User: How can a nanobody grip a patch where helix, loop and strand meet, mixing greasy side chains with charged ones and polar backbone? The target is a LysR substrate-binding domain-containing protein from Sphingomonadales, possibly just one domain of it.

Target sequence: MSRAIAINASVAEVTDYCAKQDLGISVIEPLTSGGTRVVLNNVPDTEALRRGMKARVIETPVVRSSLYVCRMPKSYL

Starting nanobody: DVQLQESGGGLVQAGGSLRLSCAASGSVLNNNVMGWWRQAPGKEREFVARIFIGIGIELADSVKGRFTISIDSAENTLALQMNRLKPEDTAVYYCFAYGRRQYWGQGTQVTVSS

A model of the two together, with the target as the first chain:
Amino acid sequence: MSRAIAINASVAEVTDYCAKQDLGISVIEPLTSGGTRVVLNNVPDTEALRRGMKARVIETPVVRSSLYVCRMPKSYL
Amino acid sequence: DVQLQESGGGLVQAGGSLRLSCAASGSVLNNNVMGWWRQAPGKEREFVARIFIGIGIELADSVKGRFTISIDSAENTLALQMNRLKPEDTAVYYCFAYGRRQYWGQGTQVTVSS
Repeated sequence: MSRAIAINASVAEVTDYCAKQDLGISVIEPLTSGGTRVVLNNVPDTEALRRGMKARVIETPVVRSSLYVCRMPKSYL
Repeated sequence: DVQLQESGGGLVQAGGSLRLSCAASGSVLNNNVMGWWRQAPGKEREFVARIFIGIGIELADSVKGRFTISIDSAENTLALQMNRLKPEDTAVYYCFAYGRRQYWGQGTQVTVSS
């Protein structure tokens, strides 16, 4: 299971929801394809967000902004 | 743990300006969001302005065109420039940071006299 999820909502909307539910945010970024990619502190928090915003979860492929895809995953270092 | 300390509050006449600062004990760039909320007597805390670091800025409709939010990474501070102040801007202003956890400052009083 991943700590990352894509939501069909703005960065502000996702941030507000996570703050209200006391879910910590590791990374948050807008998606070029629309919506928001968010990485939470752990898998349980990500699944809580998935359940709470179920109708807005994006399950199809997304396009990330080039501003955010330049980060190397730790597995490449 | 991040500790936040506001400064720059005070008494000002309507139409005047104030600049609030928020000093952070950890790097401000380690957060995803930093911002300002305010609370007037007898009211709930309300959003004023925030920066989504690396992404953009959001302002409450009531302060658009009057308030400006910024980060000074060299000084490790968040600032709120408040221009054309109105009596309804009177409140305690709180600095807010949000990343892996949520952090609030203690607040600084802003009073705008007519």

Model: It has to cover nonpolar surface while finding partners for the polar groups it buries. All structures and outcomes here come from computation, not experiment. Numbering runs sequentially along each chain, without an antibody scheme.

In the starting binder, N32 of CDR1 lies against target I25 and I28. In CDR2, R50 pairs with target D16, F52 rests on a helix, and G54 and I55 meet target Y68. CDR3 contributes Y98, R100 and Q102. Each step mutates the template, meaning the best design so far.

User: What is the expected binding outcome of R50→Y with R100→L?

Model: Probably greatly diminished binding. In the template, R50 forms a salt bridge with target D16, and the R100 backbone hydrogen-bonds to target N41. The variant cannot be placed reliably on the target, and this step cannot divide the blame between the mutations. Neither is kept.

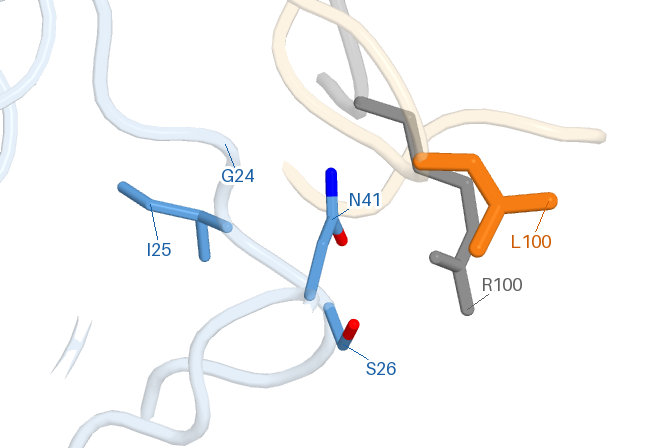
R100→L near target G24, I25, S26 and N41, with the old side chain gray, the new one orange and target residues blue. The close-ups each come from a single predicted structure, whose polar contacts are dashed; only those that persist from model to model count as bonds in the text.

User: Characterise the effect of Y98→F on binding.

Model: Very unfavourable: predicted binding suffers. Y98 lies against target T15, C18, A19 and I25 and hydrogen-bonds to the backbone of C18, A19 and L23. Phenylalanine lacks the hydroxyl for those bonds, and no dependable pose emerges, suggesting that this template relies on them. Y98 stays.

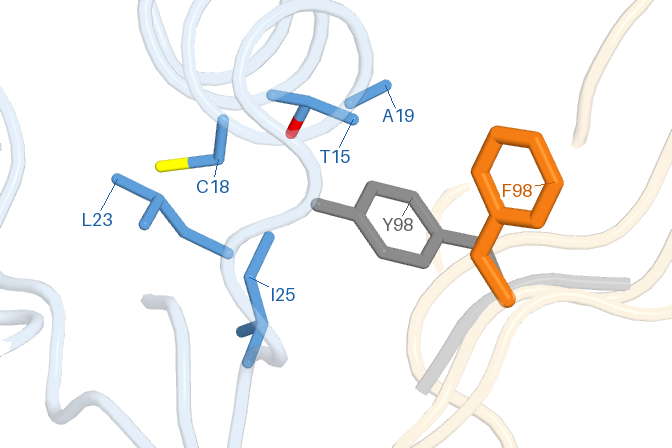
Y98→F laid onto the earlier pose, with target T15, C18, A19, L23 and I25.

User: Does Y98→R give the target a stronger partner than the template?

Model: No, a much weaker one is predicted, with no convincing placement. Arginine can donate hydrogen bonds, but a flexible, charged chain is probably a poor substitute for a ring against target C18, A19 and I25.

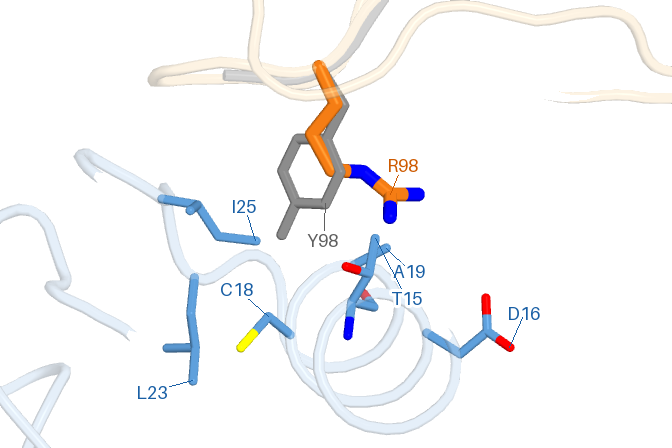
Y98→R laid onto the earlier pose, with target T15, D16, C18, A19 and I25.

User: After G54→R, does the binder bind more or less avidly?

Model: More avidly, the prediction suggests. Position 54 hydrogen-bonds through its backbone to target Y68 both before and after, and the arginine side chain gains no clear partner, so the contacts do not explain the improvement. G54→R joins the template.

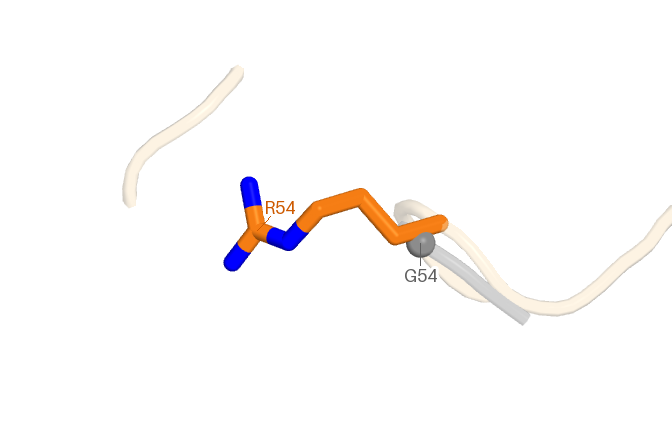
G54→R, with no target residue near enough to be drawn.

User: How does the R50→Y variant fare against the template?

Model: It is predicted to fare far worse, with no trustworthy pose. Neutral tyrosine cannot reproduce the salt bridge to target D16, so that charge pair probably helps anchor CDR2. Its loss could also account for the first step's result. R50 stays.

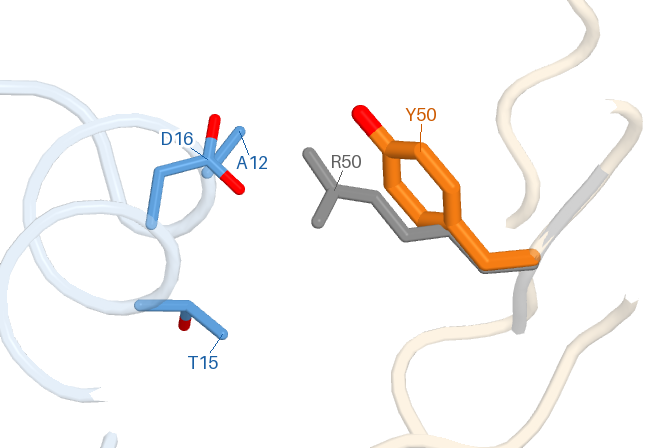
R50→Y laid onto the earlier pose, with target A12, T15 and D16.

User: What is the expected outcome of N32→Y?

Model: Probably much diminished binding. In the current template, N32 hydrogen-bonds to the backbone of target I25 and touches I28. With tyrosine the complex becomes uncertain, perhaps because the ring is too bulky for the space beside that strand.

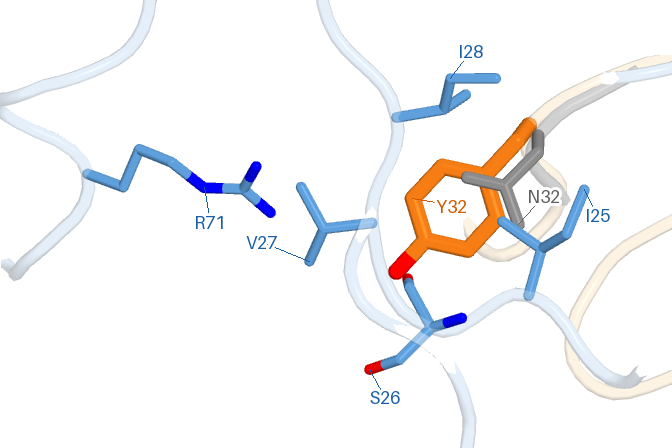
N32→Y laid onto the earlier pose, with target I25, S26, V27, I28 and R71.

User: Characterise the effect of N32→Y together with I55→L.

Model: Strongly unfavourable for predicted binding. I55 nestles against target V11, P30 and Y68, and leucine is similarly greasy but branches differently. Again no reliable pose appears. Since N32→Y does that alone, the step says little about leucine, except that it provides no rescue.

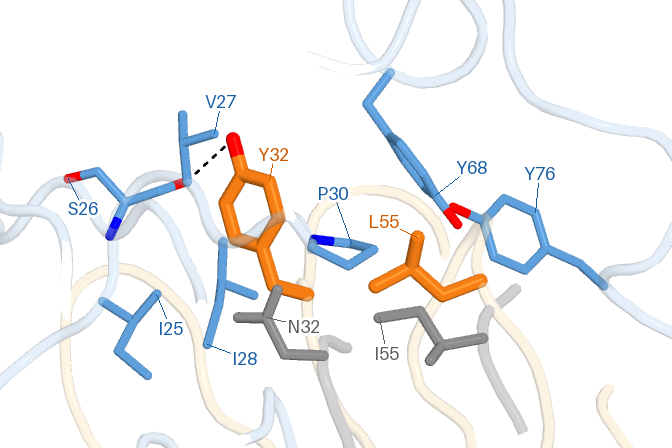
I55→L and N32→Y, with target I25, V27, I28, P30 and Y68.

User: Does G99→N give the target a stronger partner?

Model: No, a weaker one is expected. G99 only grazes target I25, whereas N99 makes a backbone-to-backbone hydrogen bond with it, so the contacts do not explain the decline. Glycine may allow a loop shape that asparagine finds costly, and it is retained.

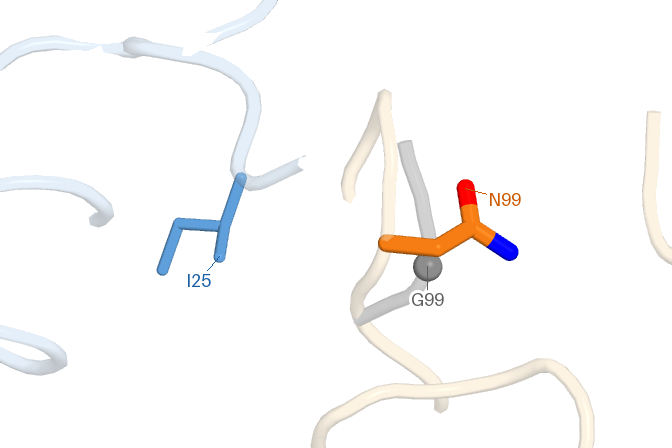
G99→N beside target I25.

User: After R100→S and Q102→M, is binding more or less avid?

Model: Much less avid, by prediction. S100 keeps the backbone bond to target N41, and binder G99 gains one with target I25. However, Q102 rests on target A19 and hydrogen-bonds to its backbone, while methionine merely brushes it. Losing that amide may matter, though so may losing the arginine. Both mutations are dropped.

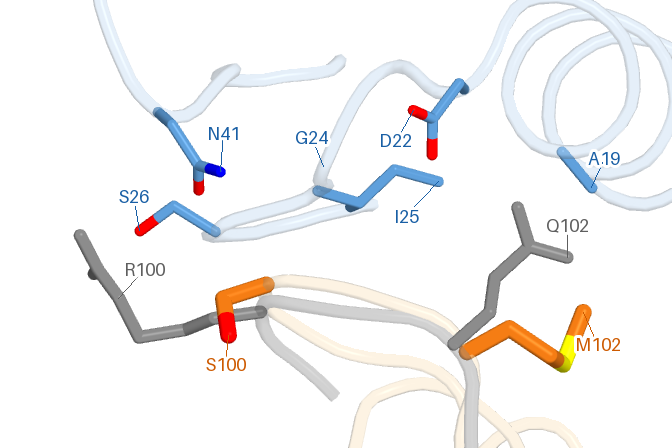
R100→S and Q102→M, with target A19, D22, I25, S26 and N41.

User: How does Y98→H fare against the template?

Model: Far worse in the model, which finds no secure placement. Histidine is aromatic but smaller and more polar than tyrosine. It probably neither reaches the backbone of target C18, A19 and L23 nor covers the neighbouring nonpolar surface as well.

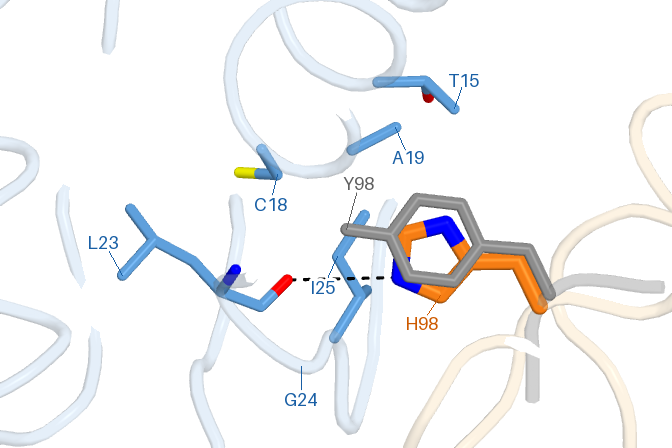
Y98→H, with target T15, C18, A19, L23, G24 and I25.

User: What is the expected outcome of N32→I with Y98→F?

Model: Probably greatly improved binding. I32 gives up asparagine's hydrogen bond and lies against target I25, V27 and I28. F98 loses the hydroxyl's bonds but keeps its contacts with target T15, C18, A19 and I25, adding G24. Binder G99 and R100 now both bond backbone to backbone with target I25, and R100 also bonds to target S26, although binder I55 loses touch with target V11.

Y98→F alone is very harmful in the starting design, so its effect appears to depend on context. Perhaps the two nonpolar side chains together enclose target I25 and let CDR3 settle against its backbone. No variant isolates N32→I, so the credit belongs to the pair, and both enter the template.

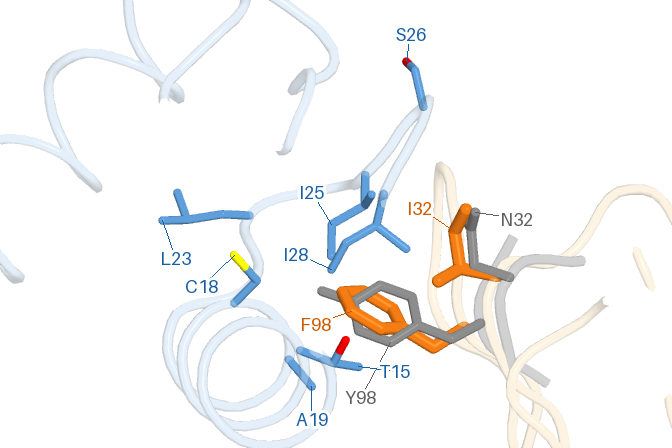
Y98→F and N32→I, with target T15, C18, A19, I25, S26 and I28.

User: Characterise the effect of F98→L.

Model: Very unfavourable: computed binding suffers. Where F98 spans the target's helix and adjoining loop, leucine only skims T15. Binder G99 and R100 lose their backbone bonds to target I25, and I32 parts from target V27. The broad ring seems to support the contacts around it, and it stays.

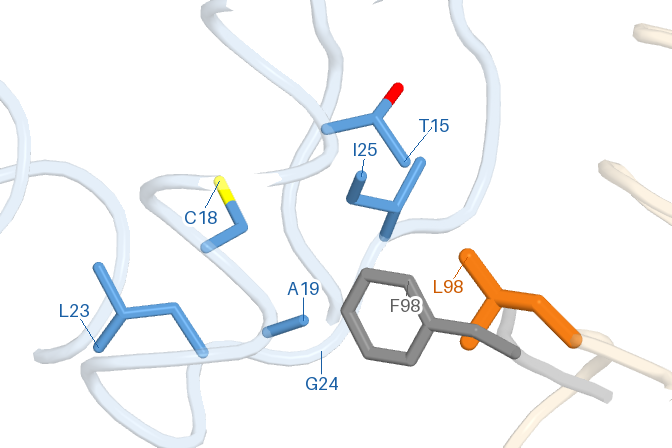
F98→L, with target T15, C18, A19, L23, G24 and I25.

User: Do I32→Q and R50→S give the target a stronger partner?

Model: No, a far weaker one is predicted, without a credible pose. Glutamine brings a polar amide to the position facing target I25, V27 and I28, while serine cannot form the salt bridge to target D16. Either change could be responsible.

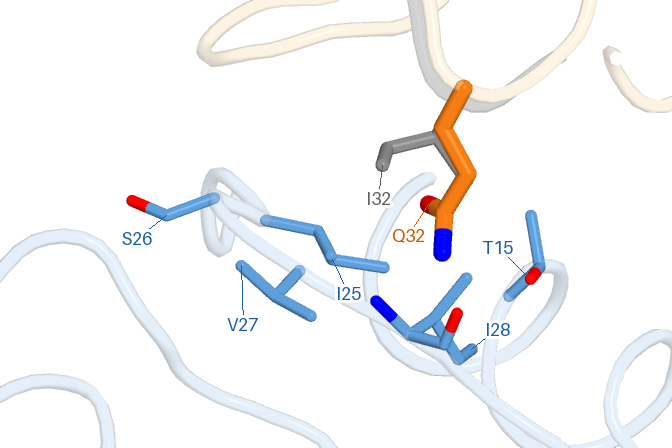
I32→Q laid onto the earlier pose, with target T15, I25, S26, V27 and I28.

User: After I32→Y and G99→H, is binding more or less avid?

Model: Far less avid, it seems from the model, which leaves the placement unresolved. Tyrosine may crowd the strand that I32 fits against, and histidine may disturb the backbone bond between G99 and target I25. Their effects cannot be separated here.

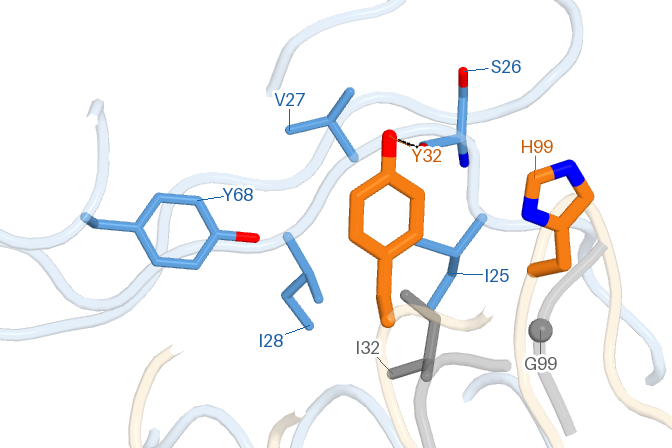
I32→Y and G99→H, with target I25, S26, V27, I28 and Y68.

User: How does F52→Y with R100→Q fare?

Model: It is predicted to fare far worse. Y52 still covers target V11, A12 and T15, as F52 does. Q100 touches target G24 and hydrogen-bonds to N41 and the I25 backbone, but lacks arginine's hold on S26. The binder shifts, with R54 meeting target M72 and I32 leaving target V27. Neither mutation can be singled out, and neither is kept.

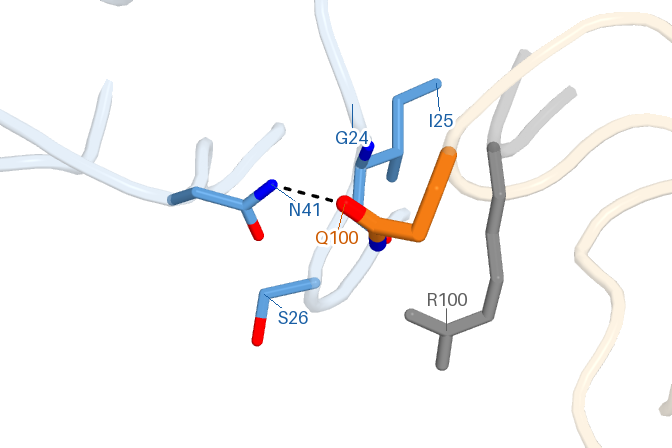
R100→Q, with target G24, I25, S26 and N41.

User: What is the expected outcome of R54→K?

Model: Probably unchanged binding. R54 has a backbone bond to target Y68 but sits near the like charge of target R71, while lysine makes only glancing contact with Y68. Either long, positive side chain appears acceptable, and the template keeps arginine.

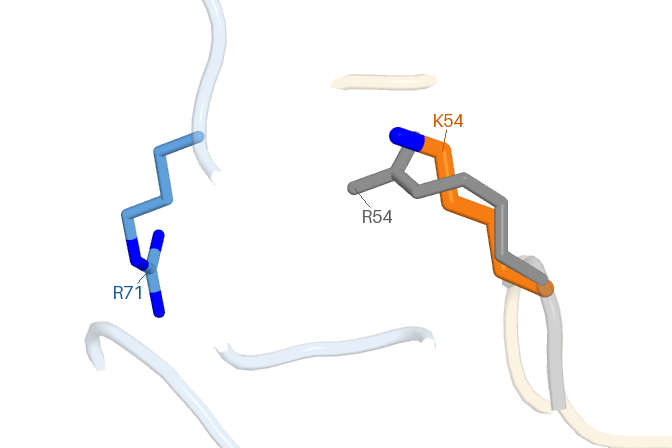
R54→K beside target R71.

User: Characterise the effect of R54→M with R100→L.

Model: Unfavourable: modelled binding suffers. M54 only brushes target Y68 and R71, without the backbone bond. L100 loses arginine's hydrogen bonds to target I25, S26 and N41. A new contact between binder L29 and target K74 apparently does not compensate. Both positions lose bonds, so the cost may be shared.

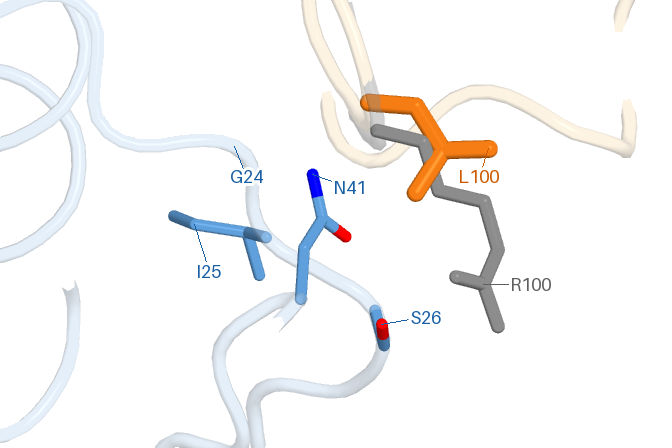
R100→L, with target G24, I25, S26 and N41.

User: Does R100→D give the target a stronger partner?

Model: No, a weaker one is predicted. Aspartate scarcely reaches target G24 and N41 and makes none of arginine's hydrogen bonds, while binder I32 loses target V27. Arginine's long chain, lying along target S26 and N41, probably helps hold its own backbone in position.

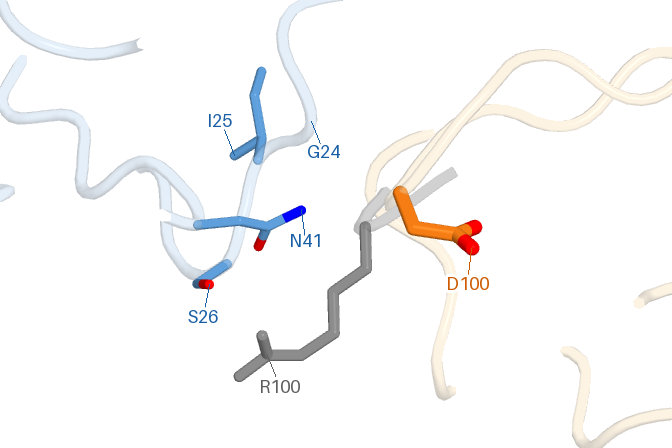
R100→D, with target G24, I25, S26 and N41.

User: After V33→F and R100→K, is binding more or less avid?

Model: Less avid, according to the prediction. Position 33 hardly meets target T15 with either side chain. K100 preserves the backbone bonds to target I25 and N41 and still lies on S26 and N41, but loses the hydrogen bond to S26. Binder Q102 gains a bond to target D22, while F98 loses target T15. Either mutation could underlie the decline, and the template stands.

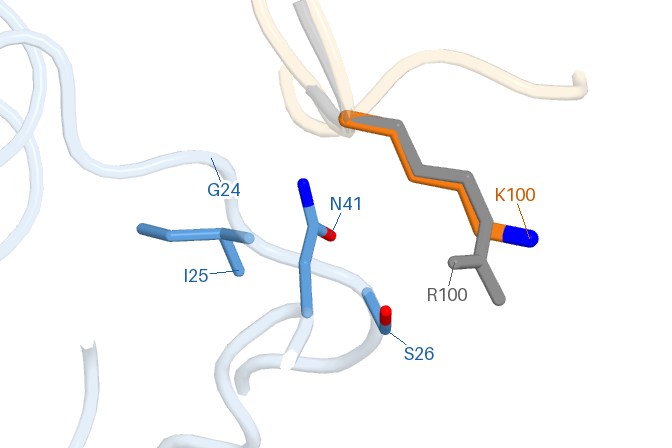
R100→K, with target G24, I25, S26 and N41.

User: Which design is best overall?

Model: The one carrying N32→I, G54→R and Y98→F. It is predicted to bind far better than the start, with a confidently modelled interface.

Final sequence: DVQLQESGGGLVQAGGSLRLSCAASGSVLNNIVMGWWRQAPGKEREFVARIFIRIGIELADSVKGRFTISIDSAENTLALQMNRLKPEDTAVYYCFAFGRRQYWGQGTQVTVSS

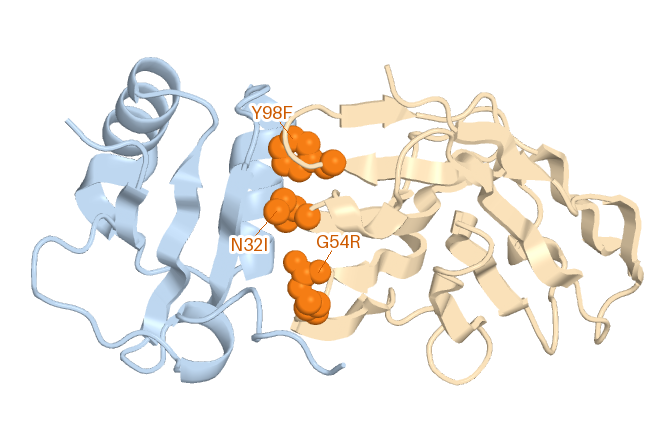
The whole final complex, target pale blue and binder pale orange, with the side chains changed by N32→I, G54→R and Y98→F as orange spheres.

User: What does this target want from a binder?

Model: The predictions favour a nonpolar core around target I25, made by binder I32 and F98 as a pair, with F52 and I55 covering further hydrophobic surface. Around that core, they favour R50 for its salt bridge to target D16, glycine at 99, and arginine at 100. These last two pair with the backbone of target I25, and R100 also bonds to target S26 and N41. Binder Q102 adds a bond to the backbone of target A19, though its separate worth is untested. Position 54 accepts arginine or lysine.

They disfavour tyrosine at binder positions 32 or 50, leucine, histidine or arginine at 98, asparagine at 99 and aspartate at 100. They also caution against judging a mutation outside its context: phenylalanine at 98 is favoured in the design with I32 and R54, but not as a lone change to the start.